User: The target is a WYL domain-containing protein from Secundilactobacillus.
Target sequence: MLPGGKKINYKFRYWAYPQTALDKLPNSRVTHTYPDGSVDIEGADLGAQGALLWVLSQGKNLKVIRPQSLVDLVKANLKATLAFYEDDAE
Starting design, an antibody Fv numbered sequentially along each chain: VH: QVQLQQPGAELVKPGASVKLSCKASGYTFTIYLMNWVKQRPGQGLEWIGNILSLNGVTNYNERFKSKATLTVDTSSSTAYMQLSSLTSDDSAVYYCARGYGSEVPFAYWGQGTLVTVSA VL: EIVMTQAAPSVPVTPGESVSISCRSSKSLLDSRGDTLLYWFLQRPGQSPQLLIYRVSNRLSGVPDRFSGSGSGTAFTLRISRVEAEDVGVYYCLQALDSPATFGAGTKLELK

In silico complex, binder last:
Amino acid sequence: MLPGGKKINYKFRYWAYPQTALDKLPNSRVTHTYPDGSVDIEGADLGAQGALLWVLSQGKNLKVIRPQSLVDLVKANLKATLAFYEDDAE
Amino acid sequence: QVQLQQPGAELVKPGASVKLSCKASGYTFTIYLMNWVKQRPGQGLEWIGNILSLNGVTNYNERFKSKATLTVDTSSSTAYMQLSSLTSDDSAVYYCARGYGSEVPFAYWGQGTLVTVSA
Amino acid sequence: EIVMTQAAPSVPVTPGESVSISCRSSKSLLDSRGDTLLYWFLQRPGQSPQLLIYRVSNRLSGVPDRFSGSGSGTAFTLRISRVEAEDVGVYYCLQALDSPATFGAGTKLELK
Repeated sequence: MLPGGKKINYKFRYWAYPQTALDKLPNSRVTHTYPDGSVDIEGADLGAQGALLWVLSQGKNLKVIRPQSLVDLVKANLKATLAFYEDDAE
Repeated sequence: QVQLQQPGAELVKPGASVKLSCKASGYTFTIYLMNWVKQRPGQGLEWIGNILSLNGVTNYNERFKSKATLTVDTSSSTAYMQLSSLTSDDSAVYYCARGYGSEVPFAYWGQGTLVTVSA
Repeated sequence: EIVMTQAAPSVPVTPGESVSISCRSSKSLLDSRGDTLLYWFLQRPGQSPQLLIYRVSNRLSGVPDRFSGSGSGTAFTLRISRVEAEDVGVYYCLQALDSPATFGAGTKLELK
């Protein structure tokens, strides 16, 4: 599984409504706002498995800025998922 | 209907401060960023900054960081901009503007407040 | 900061004809999600700015289909077909990629 009960300190850029992320991420806060309407959200002590599932559910509305370990997990999951559909002939 | 209500005019003296209001209605105030924009007479538009209504986090254009202070009052669904140490260069129309979702910033504008700085 | 250039300060037009208004940015406006963060506004005399086009080519609800946007990278165009009297005003482009957001200086559309 994921390096599993590991807690992470994270920073995400988020393009959906900020409250949606804050409701899912205990003790998180918005730390920056952008002219395009997106925000940075930061927090600590997040379980990596739960984070990965939720992050993947957000699609392009969420970019993981840190930690790199979570970025790598997201990349691996998306690559594997995409491969299912690229390997189909016909 | 989304509405952003701003007073039409403020007459102020040089060196004073003024606090401009932008009262929001027709949406959930706390989930959107509010932008502020300056327009001097006969001139273009300058972005001053924005503020997240939920928690008051701000992003300022560096040119306005010592001039403008953005705040919110969630109980009255009102955003504020205080302009300090007013000079004639601050005479302008000031707009508040809100996005539609995160994909369409600046979708809704107030009518603007004309600030006139004169002795 | 990103400089937005609208080279033409005014464009005269005859009602019923078409016009194009240009905008250039000092840097690509493509964001990390693959969206290009370029916006067009109209400010009619005595009124606040009105958003017309978001992300290069998307018309805001209620904006007539005679308004269309195009472009990519650093070069953008707003086209107005069959210009009407109500289209008179100043057109601004805006980038929202980087802080501070910055507007072009505006292009005034005038009837001949």
Every structure and every binding verdict here is computed; none is measured. Take a variant with four substitutions: in VH, Leu33 to Arg, Thr58 to Leu and Pro105 to Ala; in VL, Ser32 to Asp. Leu33 packs against target Thr33 and Gly37, and Pro105 against target Asp36. Thr58 only grazes target Thr33, and VL Ser32 makes light contact with target Trp15 and Lys63. Keep or toss, binding-wise?

Advisor: Toss; predicted binding worsens by a large margin. The model finds no reliable placement for this variant, so its new contacts can't be read. One plausible problem is Arg33, which puts a long, charged side chain where a compact, greasy one sat against the target. The four changes came together, though, so the blame can't be assigned.

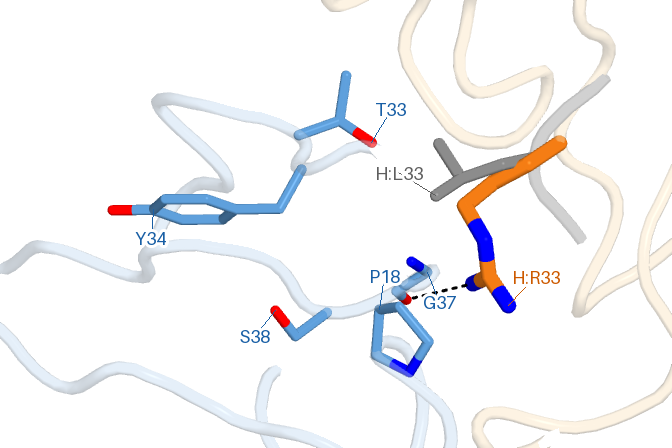
Close-up of VH Leu33 to Arg near target Thr33 and Gly37, with the old side chain gray, the new one orange and the target's residues blue. Dashes in these pictures mark polar contacts in a single prediction; some don't hold up in repeat predictions, and the text doesn't count them.

User: Back to the starting design, then. The next variant changes only VH: Asn55 to Asp, Gly56 to Asp, Gly101 to Leu and Glu103 to Tyr. Asn55 brushes target Val30, Gly101 brushes target Tyr17, and the other two have no lasting contact. What is the expected affinity change?

Advisor: A decrease. Yet the modelled contacts grow: Leu101 now packs on target Tyr17, Tyr103 skims target Trp15, Asp36 and Asn61, and the unchanged VH Leu52 reaches target Pro18. Asp55 lies near target Arg29, an opposite charge, while Asp56 touches nothing steadily. These contacts don't explain the loss. They do show that added contact alone is no guarantee of a better prediction.

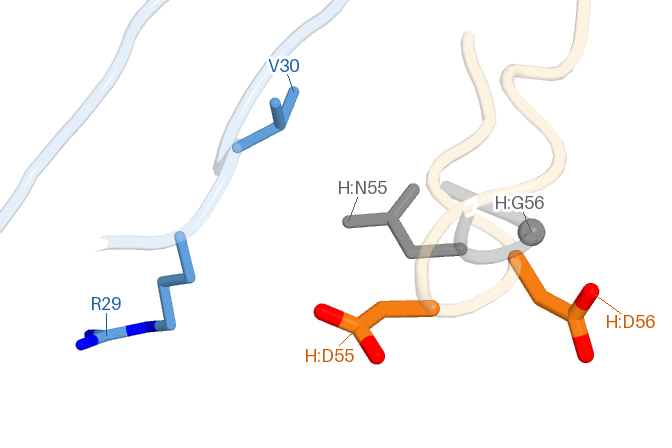
Close-up of VH Asn55 to Asp and Gly56 to Asp near target Arg29 and Val30.

User: Now a single substitution in the starting design: VL Ala96 to Leu. Ala96 packs on target Pro35 and Asp36, and its backbone hydrogen-bonds with the backbone of Asp36. Say whether the change raises binding.

Advisor: It does, by prediction, and Leu96 joins the working design. Leu96 still packs on target Pro35 and Asp36, though the backbone hydrogen bond is gone. Elsewhere, VH Ile31 gains target Gln19, and the side chain of VH Asn55 hydrogen-bonds to the backbone of target Val30. VH Ser102 moves from target Trp15 to Ala16, and VL Ala101 loosens from Pro35. With only one change made, the gain belongs to Leu96, probably because a larger nonpolar side chain covers Pro35 better than alanine's small methyl.

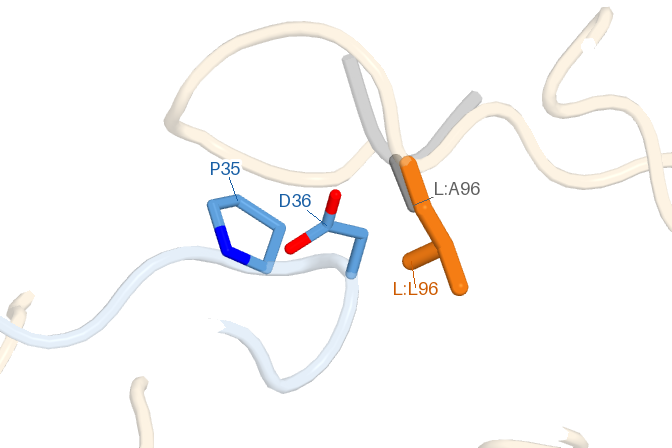
Close-up of VL Ala96 to Leu near target Pro35 and Asp36.

User: With Leu96 in place, a variant combines VH Asn50 to Gly with VL Leu37 to Phe, Leu96 to Ile and Ser99 to Val. The Asn50 side chain hydrogen-bonds to target Thr33 and to the backbone of target Tyr34. Leu37 packs on target Asp36, Leu96 on Pro35 and Asp36, and Ser99 on Pro35. Keep or toss?

Advisor: Toss; binding is predicted to worsen. The three VL replacements keep their partners, but Gly50 merely grazes target Thr33. The likeliest cost is the loss of Asn50's two hydrogen bonds, since glycine has no side chain to make them. The VL changes may still contribute.

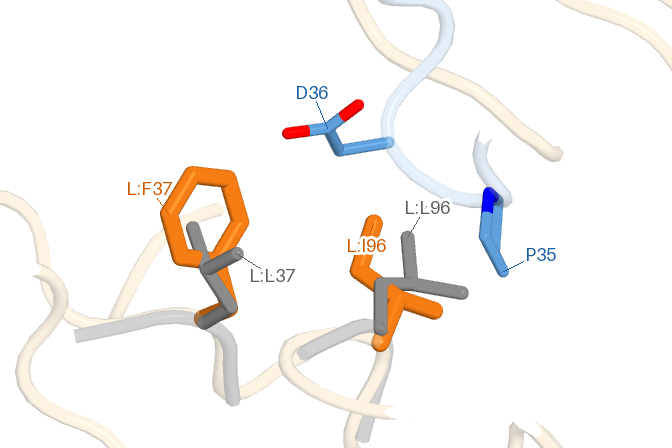
Close-up of VL Leu96 to Ile and Leu37 to Phe near target Pro35 and Asp36.

User: Asn50 again, restored in the working design and now changed to Tyr. Alongside it come VH Phe29 to Trp, VL Leu37 to Arg and VL Ser99 to Val. Phe29 lightly touches target Tyr17; the other three have the contacts just described. What is the expected affinity change?

Advisor: A large decrease. No trustworthy placement emerges, so the new contacts stay unknown. Tyrosine is much bulkier than asparagine and may not fit where Asn50 makes its hydrogen bonds, but three other substitutions share the result.

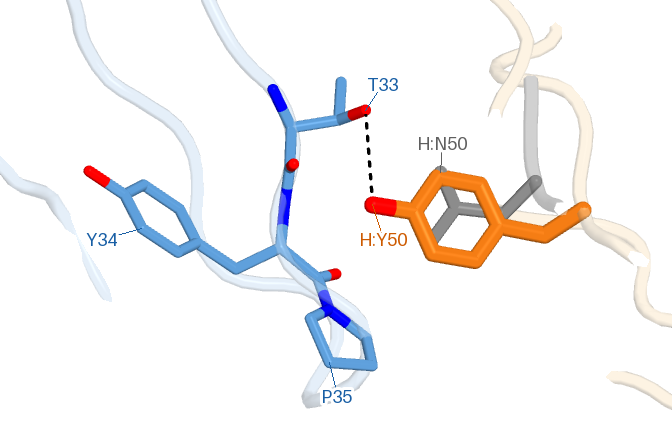
Close-up of VH Asn50 to Tyr near target Thr33, Tyr34 and Pro35.

User: Another variant of the working design takes VH Asn50 to Leu, VH Asn59 to Met, VL Arg33 to Asn and VL Leu96 to Phe. The Asn59 side chain hydrogen-bonds to the backbone of target Thr33. Arg33 packs on target Trp15 and Lys60, and hydrogen-bonds to Asn61 and to the backbone of Lys60. Asn50 and Leu96 are as before. Does this raise binding?

Advisor: It doesn't; the prediction is much lower. Again the model settles on no dependable pose. Leucine and methionine are poor stand-ins for the hydrogen bonds of Asn50 and Asn59, and the shorter Asn33 may not reach as far as arginine. Which loss matters most is unresolved.

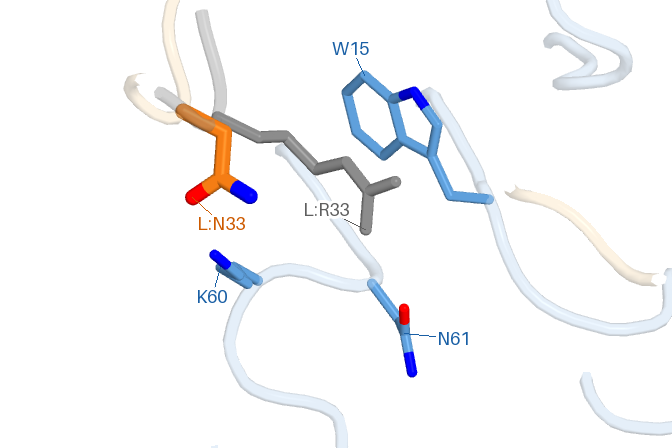
Close-up of VL Arg33 to Asn, laid onto the earlier design's pose, near target Trp15, Lys60 and Asn61.

User: Next, three VH substitutions in the working design: Leu33 to Ile, Leu52 to Phe and Ser102 to Pro. Leu33 packs on target Thr33 and Gly37, Leu52 on Val30, and Ser102 on Ala16. Keep or toss?

Advisor: Keep; binding is predicted to improve, and all three carry forward. Ile33 holds the same two partners. Phe52 touches target Pro18 and Leu22 as well as Val30, and Pro102 adds Tyr17 to Ala16. VH Pro105 also packs on Asp36 again, while VH Val57 trades Thr33 for Thr31. The broader nonpolar contact made by Phe52 and Pro102 is a reasonable explanation, though the three aren't separated.

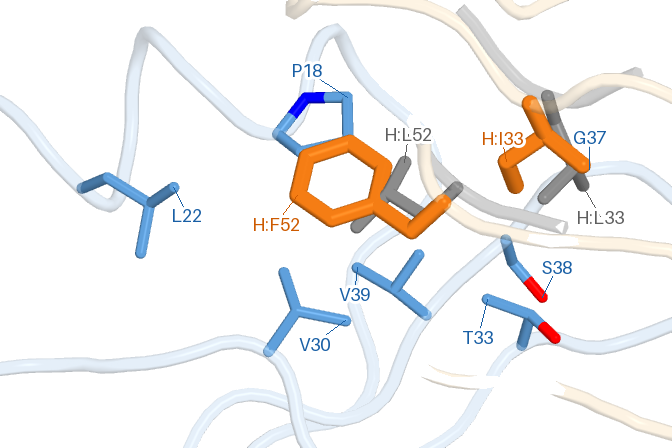
Close-up of VH Leu33 to Ile and Leu52 to Phe near target Pro18, Leu22, Val30, Thr33 and Gly37.

User: From that updated design, a variant makes VH Tyr32 to Met, VH Pro105 to Gly, VL Leu96 to Tyr and VL Ala101 to Asp. Tyr32 packs on and hydrogen-bonds to target Tyr17. Pro105 packs on Asp36, Leu96 on Pro35 and Asp36, and Ala101 just reaches Pro35. What affinity change is expected?

Advisor: A large decrease. With no confident placement, there are no new contacts to interpret. One possibility is that Asp101 brings a negative charge too close to target Asp36, but any of the four could be responsible.

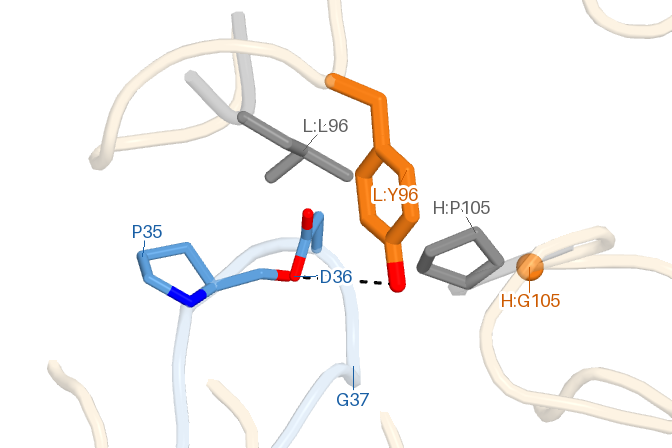
Close-up of VL Leu96 to Tyr and VH Pro105 to Gly near target Pro35 and Asp36.

User: Still from the working design: VH Ile31 to Gly, VH Tyr32 to Phe, VH Gly99 to Ala and VL Ser32 to Ile. Ile31 packs on target Tyr17 and Gln19, and Tyr32 has the Tyr17 contacts already described. Gly99 touches nothing steadily, and VL Ser32 grazes Trp15. Does this raise binding?

Advisor: It does, according to the prediction, and all four are carried forward. Gly31 makes a backbone hydrogen bond to target Gln19, and VL Ile32 now packs firmly on Trp15. Phe32 and Ala99 have no steady target contact. Some contacts disappear: VH Pro105 leaves Asp36, and VL Arg33 loses its bond to the Lys60 backbone. A nonpolar side chain against the Trp15 ring may help outweigh those losses, but the group's gain can't be credited to Ile32 alone.

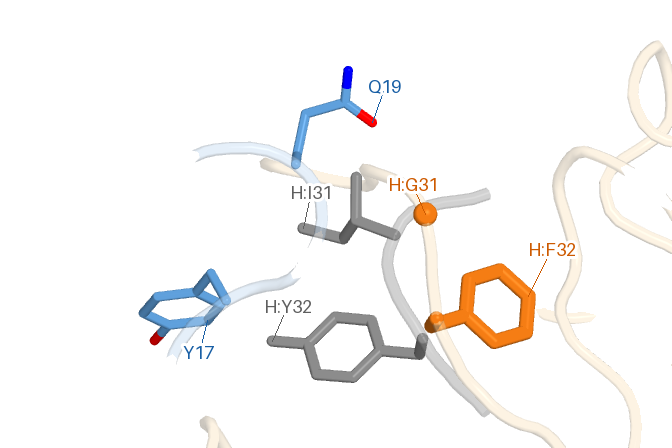
Close-up of VH Ile31 to Gly and Tyr32 to Phe near target Tyr17 and Gln19.

User: The working design now has Phe52 in VH. A variant changes it to Met, with VH Asn50 to Gln, VH Asn59 to Tyr and VL Ala101 to Leu. Phe52 packs on target Pro18, Leu22 and Val30. Asn50 and Asn59 keep their hydrogen bonds, and Ala101 grazes Pro35. Keep or toss?

Advisor: Toss; predicted binding falls sharply. Gln50 preserves both hydrogen bonds, but Met52 retains only target Val30. Tyr59 packs on Pro35 and gives up the bond to Thr33's backbone. Leu101 packs on Pro35, yet Leu96 leaves it, despite regaining a backbone bond with Asp36. VH Val57 and VL Leu37 also lose His32 and Asp36, respectively. The reduced nonpolar contact at position 52 is one likely cost among several.

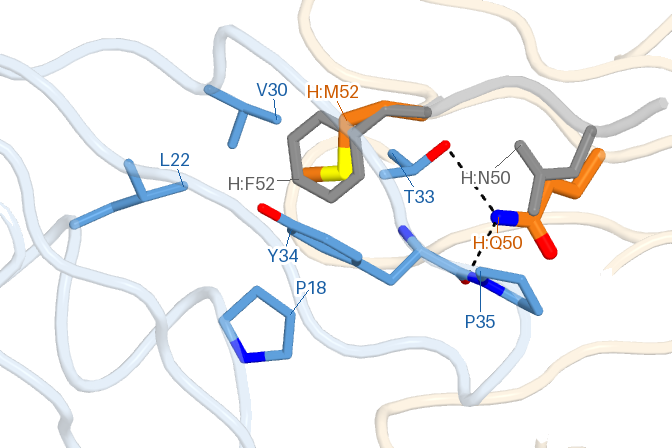
Close-up of VH Phe52 to Met and Asn50 to Gln near target Pro18, Leu22, Val30, Thr33 and Tyr34.

User: How about VH Pro102 to Ile with VL Leu96 to Asn and Ala101 to Ser? Pro102 packs on target Ala16 and Tyr17, Leu96 on Pro35 and Asp36, and Ala101 barely meets Pro35. What is the expected affinity change?

Advisor: A large decrease. Ile102 keeps target Ala16 but loses Tyr17. Asn96 stays against Pro35 and Asp36 and even hydrogen-bonds to Pro35's backbone, while Ser101 still only grazes Pro35. VL Leu37 no longer packs on Asp36. Polar asparagine may suit the nonpolar Pro35 surface less well than leucine, with the change at Pro102 a second suspect.

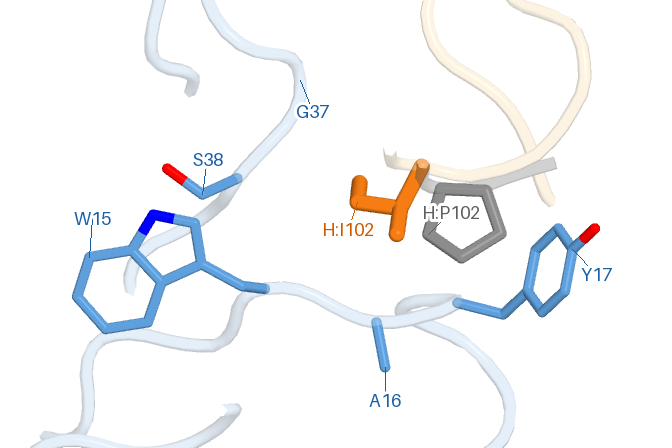
Close-up of VH Pro102 to Ile near target Ala16 and Tyr17.

User: Here is a lone substitution in the working design: VL Asp98 to Gly. Asp98 only skims target Pro35. Does it raise binding?

Advisor: It doesn't; predicted binding is about the same, so the working design keeps Asp98. Gly98 skims Pro35 too, and VL Arg33 regains its hydrogen bond to the Lys60 backbone without a clear benefit. The side chain at 98 probably had little contact to lose.

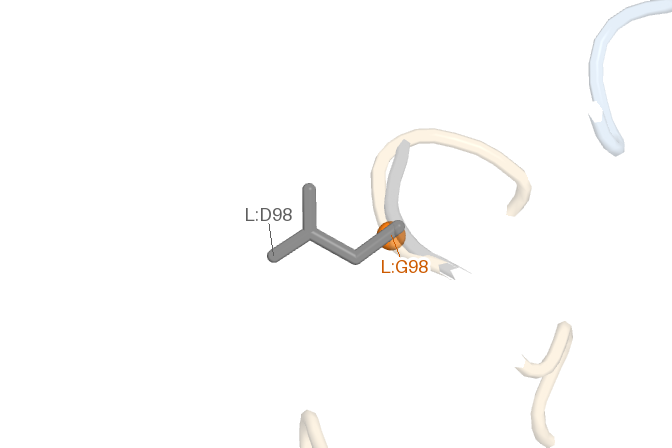
Close-up of VL Asp98 to Gly, with no target residue close enough to be drawn.

User: Now VH Phe52 to Trp, Asn55 to Thr and Phe106 to Gln, plus VL Arg33 to His. Phe52 has its three nonpolar partners, and Asn55 hydrogen-bonds to the backbone of target Val30. Phe106 grazes Pro35. Arg33 packs on Trp15 and Lys60 and hydrogen-bonds to Asn61. Keep or toss?

Advisor: Toss; binding is predicted to worsen. Trp52 holds all three partners, but Thr55 and Gln106 make no steady contact. His33 still packs on target Trp15 and Lys60 and bonds to Lys60's backbone, but loses Asn61. VH Phe32 gains Tyr17, while VL Leu37 loses Asp36. The missing hydrogen bonds from Asn55 and Arg33 are plausible costs, though not separable ones.

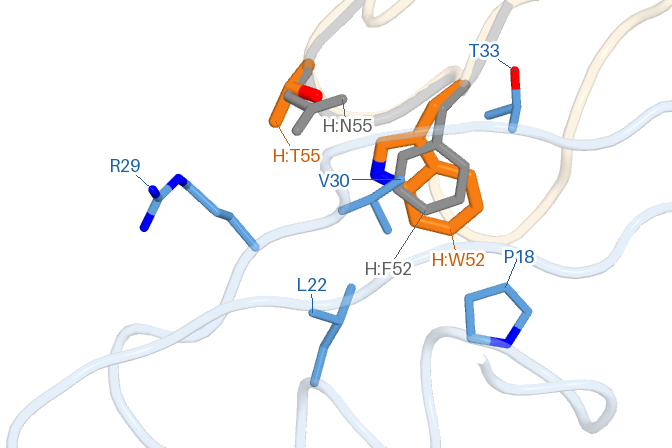
Close-up of VH Phe52 to Trp and Asn55 to Thr near target Pro18, Leu22 and Val30.

User: Next, VH Asn59 to Leu and Pro102 to Leu, with VL Leu96 to Phe. Asn59 bonds to the backbone of target Thr33, Pro102 packs on Ala16 and Tyr17, and Leu96 on Pro35 and Asp36. What affinity change is expected?

Advisor: A large decrease. Leu102 and Phe96 keep their predecessors' partners, and Leu59 packs on target Tyr34 and Pro35. VH Phe32 gains Tyr17, but VL Leu37 loses Asp36. Leucine cannot replace Asn59's side-chain hydrogen bond, which may matter more than the nonpolar contact gained. The other two changes remain possible contributors.

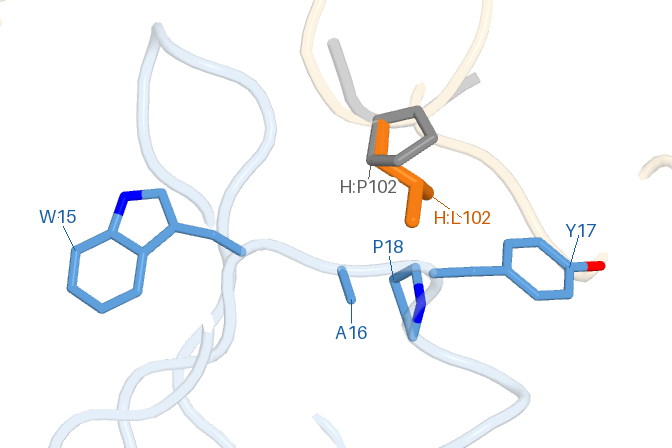
Close-up of VH Pro102 to Leu near target Ala16 and Tyr17.

User: And VH Asn59 to Arg and Pro102 to Glu, with VL Ile32 to Leu and Ser99 to Thr? Asn59 and Pro102 are as just described; Ile32 packs on target Trp15 and Ser99 on Pro35. Does this raise binding?

Advisor: It doesn't; the prediction is lower. Arg59 packs on and hydrogen-bonds to target His32, but the bond to Thr33's backbone is gone, and the unchanged Asn50 loses Tyr34's backbone. Glu102 and Leu32 keep their partners, while Thr99 only grazes Pro35. The lost hydrogen bonds are a likely part of the cost.

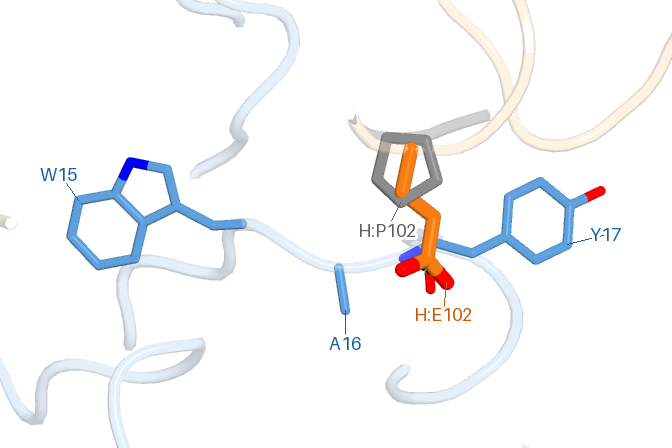
Close-up of VH Pro102 to Glu near target Ala16 and Tyr17.

User: Which design stands at the end?

Advisor: The one with VL Leu96 and Ile32, and VH Gly31, Phe32, Ile33, Phe52, Ala99 and Pro102. Its predicted binding is far better than the starting design's, and its modelled interface is confident.
Final design: VH: QVQLQQPGAELVKPGASVKLSCKASGYTFTGFIMNWVKQRPGQGLEWIGNIFSLNGVTNYNERFKSKATLTVDTSSSTAYMQLSSLTSDDSAVYYCARAYGPEVPFAYWGQGTLVTVSA VL: EIVMTQAAPSVPVTPGESVSISCRSSKSLLDIRGDTLLYWFLQRPGQSPQLLIYRVSNRLSGVPDRFSGSGSGTAFTLRISRVEAEDVGVYYCLQLLDSPATFGAGTKLELK

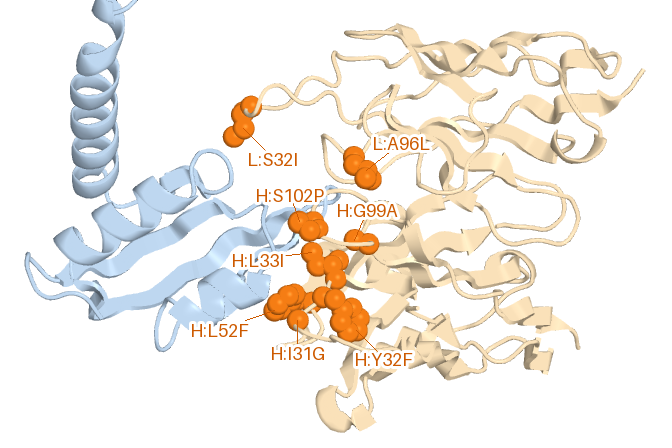
The whole final complex, with the target pale blue, the binder pale orange and the side chains that differ from the start shown as orange spheres.

User: So what does this target want from a binder?

Advisor: The predictions favor nonpolar side chains over its greasy patches and side chains that hydrogen-bond along its strand. The clearest lesson is at VL 96, where leucine beats alanine on its own against target Pro35 and Asp36. Ile, Phe, Tyr and Asn there appear only in losing combinations.

In VH, Phe52 suits target Pro18, Leu22 and Val30, Ile33 suits Thr33 and Gly37, and Pro102 suits Ala16 and Tyr17. In VL, Ile32 suits Trp15. These arrived in groups, so their separate worth is uncertain.

Keep Asn at VH 50, 55 and 59, where side chains bond to the target's Val30–Tyr34 stretch. Every replacement tried there sits in a losing variant, even Gln50, which keeps the bonds. Keep VL Arg33 too, for Trp15, Lys60 and Asn61. VL Asp98 looks free to change.

Avoid charge at VH 33, and be wary of trading these hydrogen bonds for bulk. Don't judge a variant by added contacts alone: several gain some and are still predicted to bind worse.